# A nanobody against an acidic helix of tautomerase

An exposed aspartate, set among other acidic side chains on a helix, marked this site on the target, a tautomerase.

Target sequence: MPLLQFETTVEMTVQQKRSFADAVRTSYSRRMQTGTGHVAVVIRPRGAGELSIGRQTDDDRLLFLDAEIRSGRTFEQKRSFALEVMDLTADEFDVPEPNMKVVFTEHEGRQMMGYDRVGSDWNPDEETDT

Starting nanobody: QWQLVESGGGLVQAGGSLRLSCTASGRGFDFLAMGWYRQTAGNEREWVAFIKYLGSANYADSVKGRFTISRDNAKNTVYLQMNSLKPEDTAVYYCARRKGSGDNDPKDLYWGQGTPVTVSS

In silico complex, binder last:
């Protein structure tokens, strides 16, 4: 049931956004051990000067991820997902590594829901579909 | 680490075509660029083409318009379609994959074993 919220100054076409979101969902499913169907991705474009981080290079390409997820995963699962997203971003869009940040906010599973279901905490029996 | 297996090399007459394949397997980050280099005896490896995970491709000037790189991410496979081949395309073709973010410096790449291509006159 994750809600993955990206802030970025990278200019993306609609097709690039779709392909990026699909790659992110695939990474999440594999690294966080869940299906892709409930992985929501939001991409918020930002103009010049609207994003910054103190360590950033002179390059103004930035990407930040606020990942709202269910509780229960290990640090290693979260770190693996974060690194894979940052490598994808650096490789695809030439975003410098200092210009990226990922934050996880964990919720009890029942705080995350869709119209027809309420979430539960993640458990290691969940399957991937990727 | 990544293991890269090339196939599709061989002998072809000038003007002909070949399709190289490279299948990657391994542990680590899945979303990095892959591509091809080539090498003739006594020379350094020459960059040919690279393709990013989302499909953006770049080519050396010497092969633009004749070679097309593509990838099938579900199969973790990269293809090089080589058309209008010339004798100067004769080389050992190496599949390469980035080790991490950065440039395509040879030291920053994983390498396959190579597949020989010979283009006869």
């Amino acid at each position: 049931m994750p809600l993955l919220q990206f802030e970025t100054t990278v200019e993306m076409t609609v097709q690039q956004k779709r392909s990026f979101a699909d790659a992110v969902r695939t990474s999440y499913s594999r690294r966080m051990q869940t299906g892709t169907g409930h992985v929501a991705v939001v991409i918020r474009p930002r103009g010049a000067g609207e994003l910054s981080i103190g360590r950033q290079t002179d390059d103004d390409r930035l990407l930040f991820l606020d990942a709202e997820i269910r509780s229960g995963r290990t640090f290693e699962q979260k770190r693996s997902f974060a690194l894979e997203v940052m490598d994808l971003t650096a490789d695809e869009f030439d975003v410098p590594e200092p210009n990226m940040k990922v934050v996880f906010t964990e919720h009890e599973g029942r705080q995350m829901m869709g119209y027809d279901r309420v979430g539960s905490d993640w458990n290691p029996d969940e399957e991937t579909d990727t | 680490q990544w293991q890269l297996v090339e196939s599709g090399g061989g002998l072809v007459q000038a003007g002909g075509s070949l399709r190289l394949s490279c299948t990657a397997s391994g542990r680590g980050f899945d979303f990095l660029a892959m591509g091809w280099y080539r090498q003739t005896a006594g020379n350094e490896r020459e960059w040919v083409a690279f393709i990013k995970y989302l499909g953006s491709a770049n080519y050396a000037d010497s092969v633009k318009g004749r070679f097309t790189i593509s990838r099938d991410n579900a199969k973790n496979t990269v293809y090089l379609q080589m058309n209008s081949l010339k004798p100067e395309d004769t080389a050992v073709y190496y599949c390469a994959r980035r080790k991490g973010s950065g440039d395509n410096d040879p030291k920053d790449l994983y390498w396959g074993q190579g597949t020989p291509v010979t283009v006869s006159s």

All structures and effects on binding were computed, and none was measured by experiment. Residues are numbered sequentially along each chain, without an antibody numbering scheme.

That aspartate, target Asp91, met all three binding loops of the starting nanobody: CDR1, CDR2 and CDR3. Every mutation was made in the binder, and each variant was built on and compared with the incumbent, the best design up to that point.

## The edge of CDR1 and the CDR2 lysine

Gly28→Glu was logged, and predicted affinity was maintained. The glycine backbone had hydrogen-bonded to target Arg31, whereas glutamate only grazed that residue and formed no salt bridge. The starting design remained the incumbent.

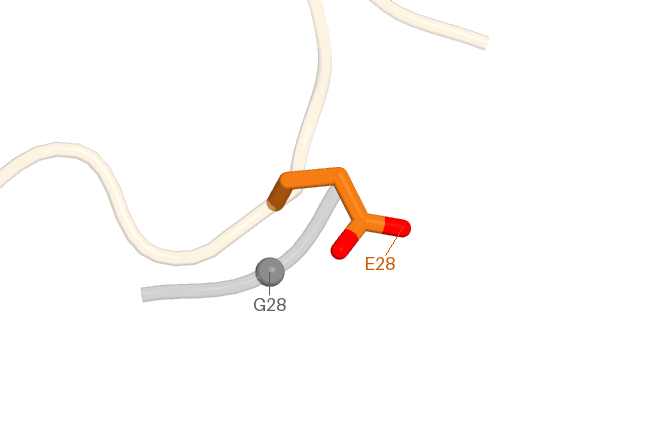
Gly28→Glu with the old binder laid onto the new pose, the old residue gray and the new orange; target residues, blue in close-ups, are too distant to be drawn here. In every panel, a dashed line is a polar contact in that particular model; only those that persist from model to model count as bonds in the text.

The binder received Lys52→Ser, and the predicted outcome was a decline in binding. Lysine had rested against target Asp91 and Glu92, hydrogen-bonded to their backbones and formed a salt bridge with Asp94. The serine variant could not be placed reliably, perhaps because it lacked both reach and charge.

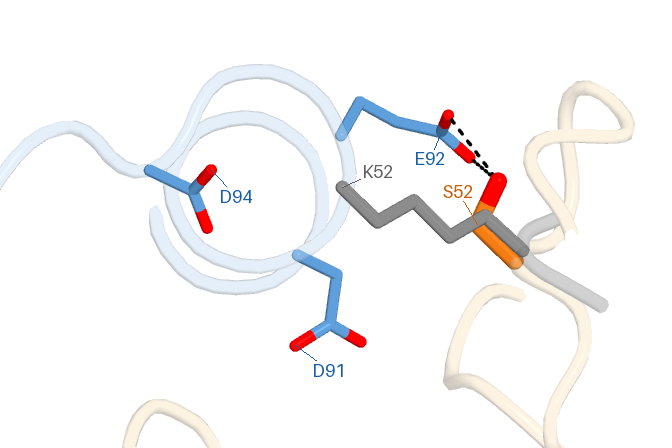
Lys52→Ser beside target Asp91, Glu92 and Asp94.

The model suggested that Lys52→Asn also lowered affinity. Its pose was again uncertain. Asparagine can donate hydrogen bonds but is short and neutral, so polarity alone seemed insufficient among these acids. Lysine stayed.

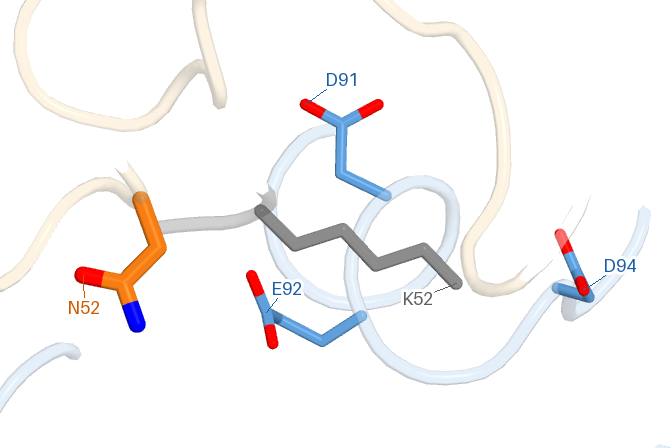
Lys52→Asn beside target Asp91, Glu92 and Asp94.

## Loop side chains against the helices

Phe31→Val + Ser101→Arg was logged, and predicted affinity improved. Phenylalanine had lain against target Thr26, Ser27, Glu84 and Leu88; valine kept Glu84 and Leu88 and added Asp87. Binder position 101 traded a hydrogen bond to target Glu97 for contact with Ala90.

Among other shifts, binder Tyr53 reached target Leu88, while binder Asp30 lost its salt bridge to target Arg30. Neither mutation could be credited alone, and both entered the incumbent.

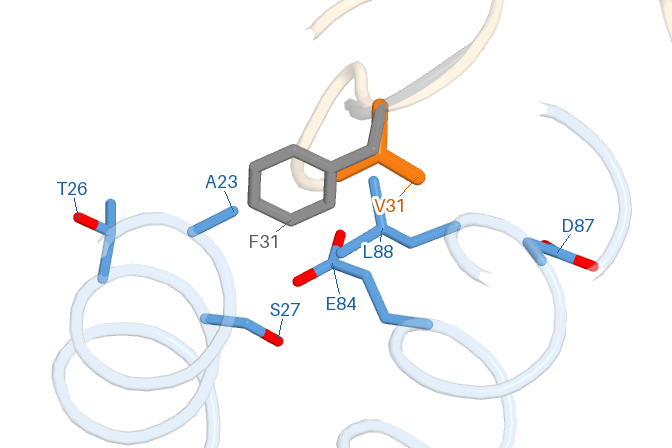
Phe31→Val among target Thr26, Ser27, Glu84, Asp87 and Leu88.

The mutation Phe29→Tyr was made, with essentially no change in computed binding. Phenylalanine had touched target Thr26, Arg30 and Glu84, and tyrosine retained only Glu84, suggesting that the other contacts contributed little. It was not adopted.

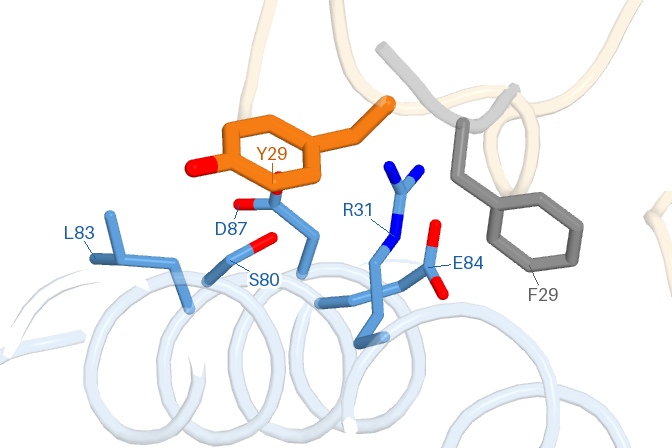
Phe29→Tyr near target Arg31, Leu83, Glu84 and Asp87, with the old binder laid onto the new pose.

The model suggested that Phe29→Asn + Leu54→His left affinity far lower. Besides the phenylalanine's contacts, the pair put at stake leucine's fit against target Ser19, Phe20 and Glu92, and no dependable pose emerged. Polar histidine may have suited that partly hydrophobic patch poorly, but its effect was not isolated.

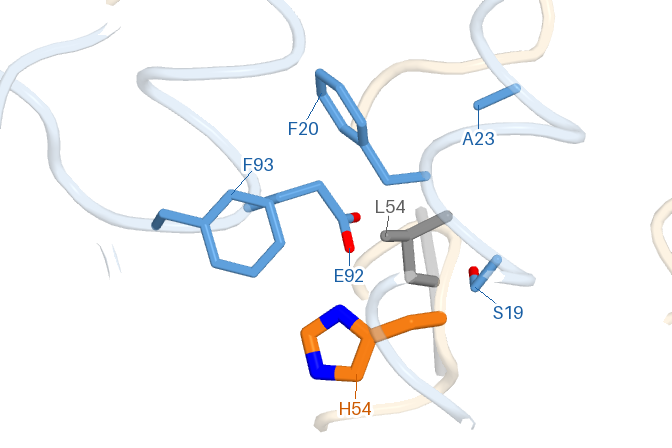
Leu54→His near target Ser19, Phe20, Ala23 and Glu92.

## CDR3 and CDR1 around target Asp87 and Asp91

Arg101→Pro was logged, and predicted affinity improved greatly. Arginine had leaned only on target Ala90, whereas proline sat against Asp87, Ala90 and Asp91, and the backbone of binder Gly102 gained a hydrogen bond to target Asp91.

The compact, rigid ring probably held CDR3 in a shape that matched the helix. This apparently outweighed a new approach of like charges, binder Asp30 to target Glu84. The variant became the incumbent.

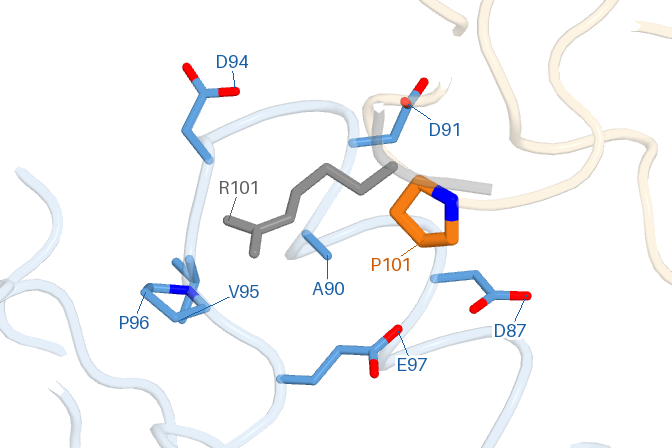
Arg101→Pro with target Asp87, Ala90, Asp91 and Glu97.

The binder received Leu32→Lys, and the predicted outcome was a steep decline. Lysine kept leucine's contacts with target Asp87 and Asp91 and even added a salt bridge to Asp87, while binder Arg98 gained a hydrogen bond to the target's Asp91 backbone. However, binder Pro101 came away from both aspartates, and binder Gly102 lost its hydrogen bond. The charge pair seemed to have come at the expense of the CDR3 fit, and leucine stayed.

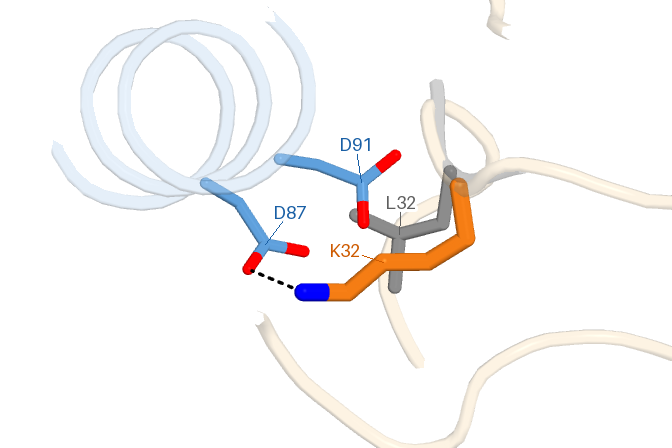
Leu32→Lys against target Asp87 and Asp91.

The model suggested that Gly28→Lys left affinity about where it was. Glycine by now only brushed target Arg31, and lysine found no lasting partner. With neither charge making a difference, the position appeared peripheral, and glycine was retained.

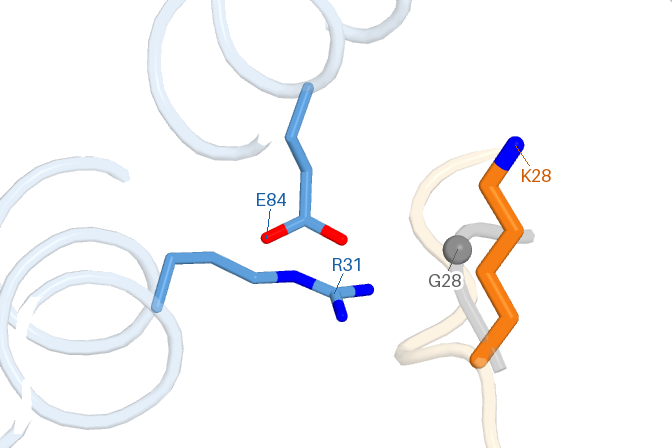
Gly28→Lys near target Arg31 and Glu84.

Leu32→Glu + Gly102→Ala was logged, and predicted affinity worsened sharply. Leucine had lain across target Asp87 and Asp91, and the glycine backbone had bonded to Asp91; the variant had no trustworthy pose. Glutamate may have been repelled by the aspartates, or alanine may have restricted the loop's backbone. The pair was dropped.

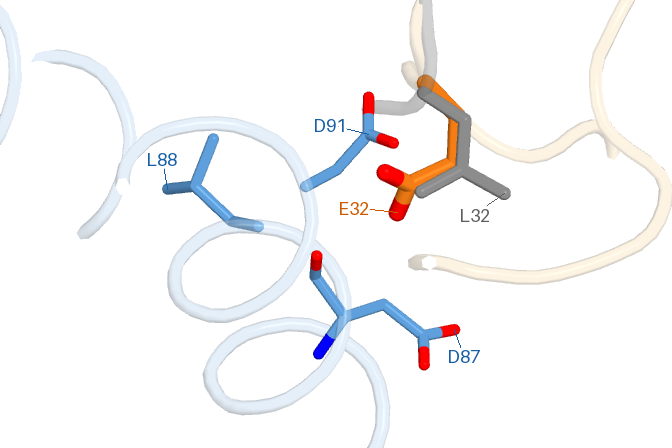
Leu32→Glu near target Asp87, Leu88 and Asp91, with the variant laid onto the earlier design's pose.

## The rim of the interface

The mutation Phe29→Ser was made, and the computed outcome was an improvement. In this incumbent the phenylalanine had no persistent target contact, and serine only skimmed target Arg31 and Glu84. Those contacts did not explain the gain. Serine was carried forward.

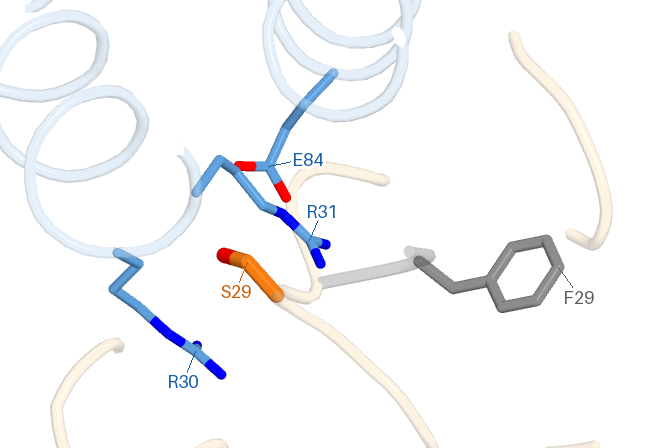
Phe29→Ser near target Arg30, Arg31 and Glu84, with the old binder laid onto the new pose.

The model suggested that Gly100→Lys raised affinity. Both residues made only glancing contact with target Asp91, so no new bond accounted for it. Longer-range attraction to the acidic surface was one possibility, and a less flexible loop another. Lysine joined the incumbent.

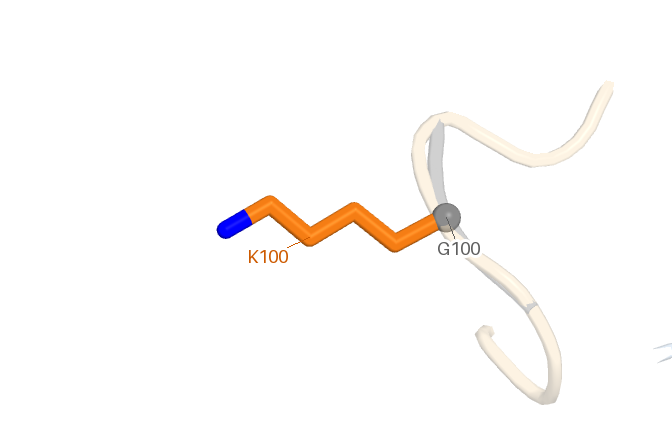
Gly100→Lys, with no target residue near enough to be drawn.

## Along the helical face

Val31→Glu + Pro101→Tyr was logged, and predicted affinity worsened greatly. Valine had fitted against target Glu84, Asp87 and Leu88, and proline against Asp87, Ala90 and Asp91. The variant could not be positioned with confidence. An acid among acids and a bulky replacement for proline were both plausible causes.

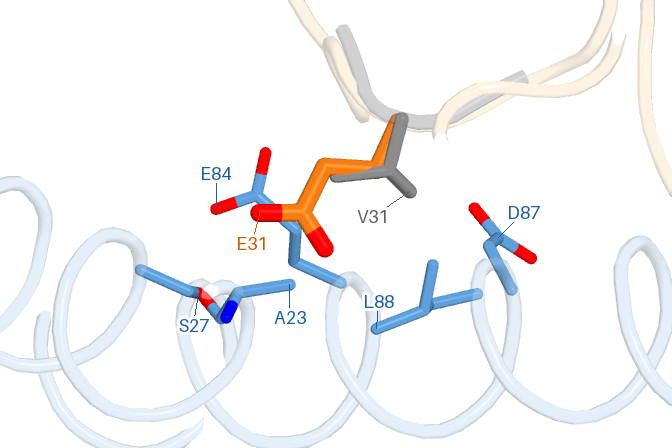
Val31→Glu among target Ser27, Glu84, Asp87 and Leu88.

The binder received Arg98→His, and modelled binding declined. Arginine had both pressed against target Asp91 and formed a salt bridge with it, whereas the shorter, mostly neutral histidine offered only a hydrogen bond. A new salt bridge from binder Asp30 to target Arg31 apparently did not compensate, and arginine stayed.

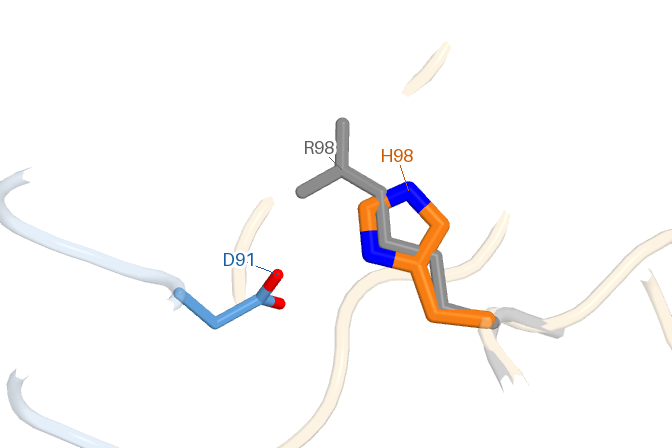
Arg98→His facing target Asp91.

The model suggested that Leu32→Asn + Leu54→Tyr left affinity far lower. Binder Leu32 had covered target Asp87 and Asp91, and binder Leu54 had nestled among target Ser19, Phe20, Leu88 and Glu92. No reliable pose was available for comparison. Asparagine may have offered too little nonpolar surface, or tyrosine too much bulk.

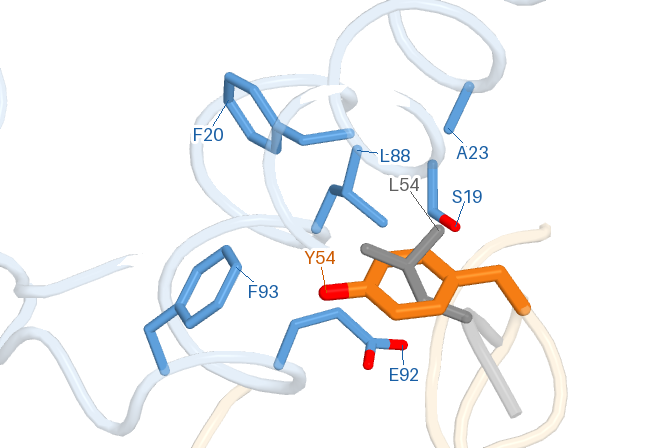
Leu54→Tyr among target Ser19, Phe20, Leu88 and Glu92.

Pro101→Lys was logged, and predicted affinity fell steeply. Lysine kept contact with target Ala90 and Asp91 but exchanged Asp87 for Glu97, without forming a salt bridge. Like arginine, it ranked far below proline, which suggested that shape mattered more than charge here. The incumbent stood.

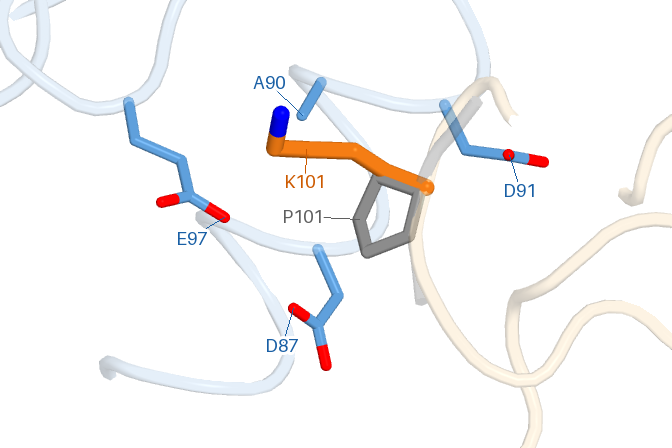
Pro101→Lys with target Asp87, Ala90, Asp91 and Glu97.

## The interface as a whole

The best design carried Phe29→Ser + Phe31→Val + Gly100→Lys + Ser101→Pro. Its predicted binding was far better than that of the start, and its interface was modelled with confidence.

Final sequence: QWQLVESGGGLVQAGGSLRLSCTASGRGSDVLAMGWYRQTAGNEREWVAFIKYLGSANYADSVKGRFTISRDNAKNTVYLQMNSLKPEDTAVYYCARRKKPGDNDPKDLYWGQGTPVTVSS

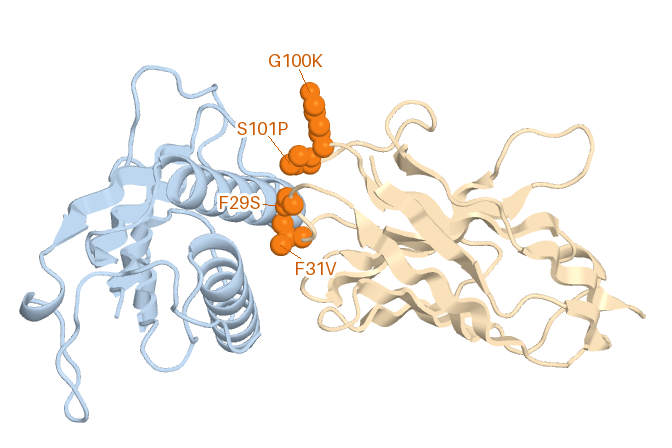
The whole final complex, with the target pale blue, the binder pale orange and the side chains that differ from the start as orange spheres.

The predictions favored a binder that surrounded target Asp91, with a salt bridge from binder Arg98, nonpolar contact from Leu32 and Pro101, and backbone hydrogen bonds from Ala33 and Gly102. In CDR2 they favored a long, positive side chain at position 52, although in the final model Lys52 held target Glu92 and no longer bridged to Asp94. Binder Tyr53 and Leu54 also bonded to target Glu92 through their backbones, and together covered target Phe20, Ala23 and Leu88. Aliphatic residues appeared to suit binder positions 31 and 54, though both were changed only in pairs.

At the binder's rim, the predictions favored lysine at 100 and a small serine at 29, which hydrogen-bonded to target Asp87 in the final model; position 28 tolerated either charge. They argued against shorter, neutral residues at 52 and 98 and, less certainly, against acids at 31 and 32. They also argued against adding positive charge indiscriminately to match this acidic helix: at positions 32 and 101, leucine and proline were predicted to bind far better than lysine.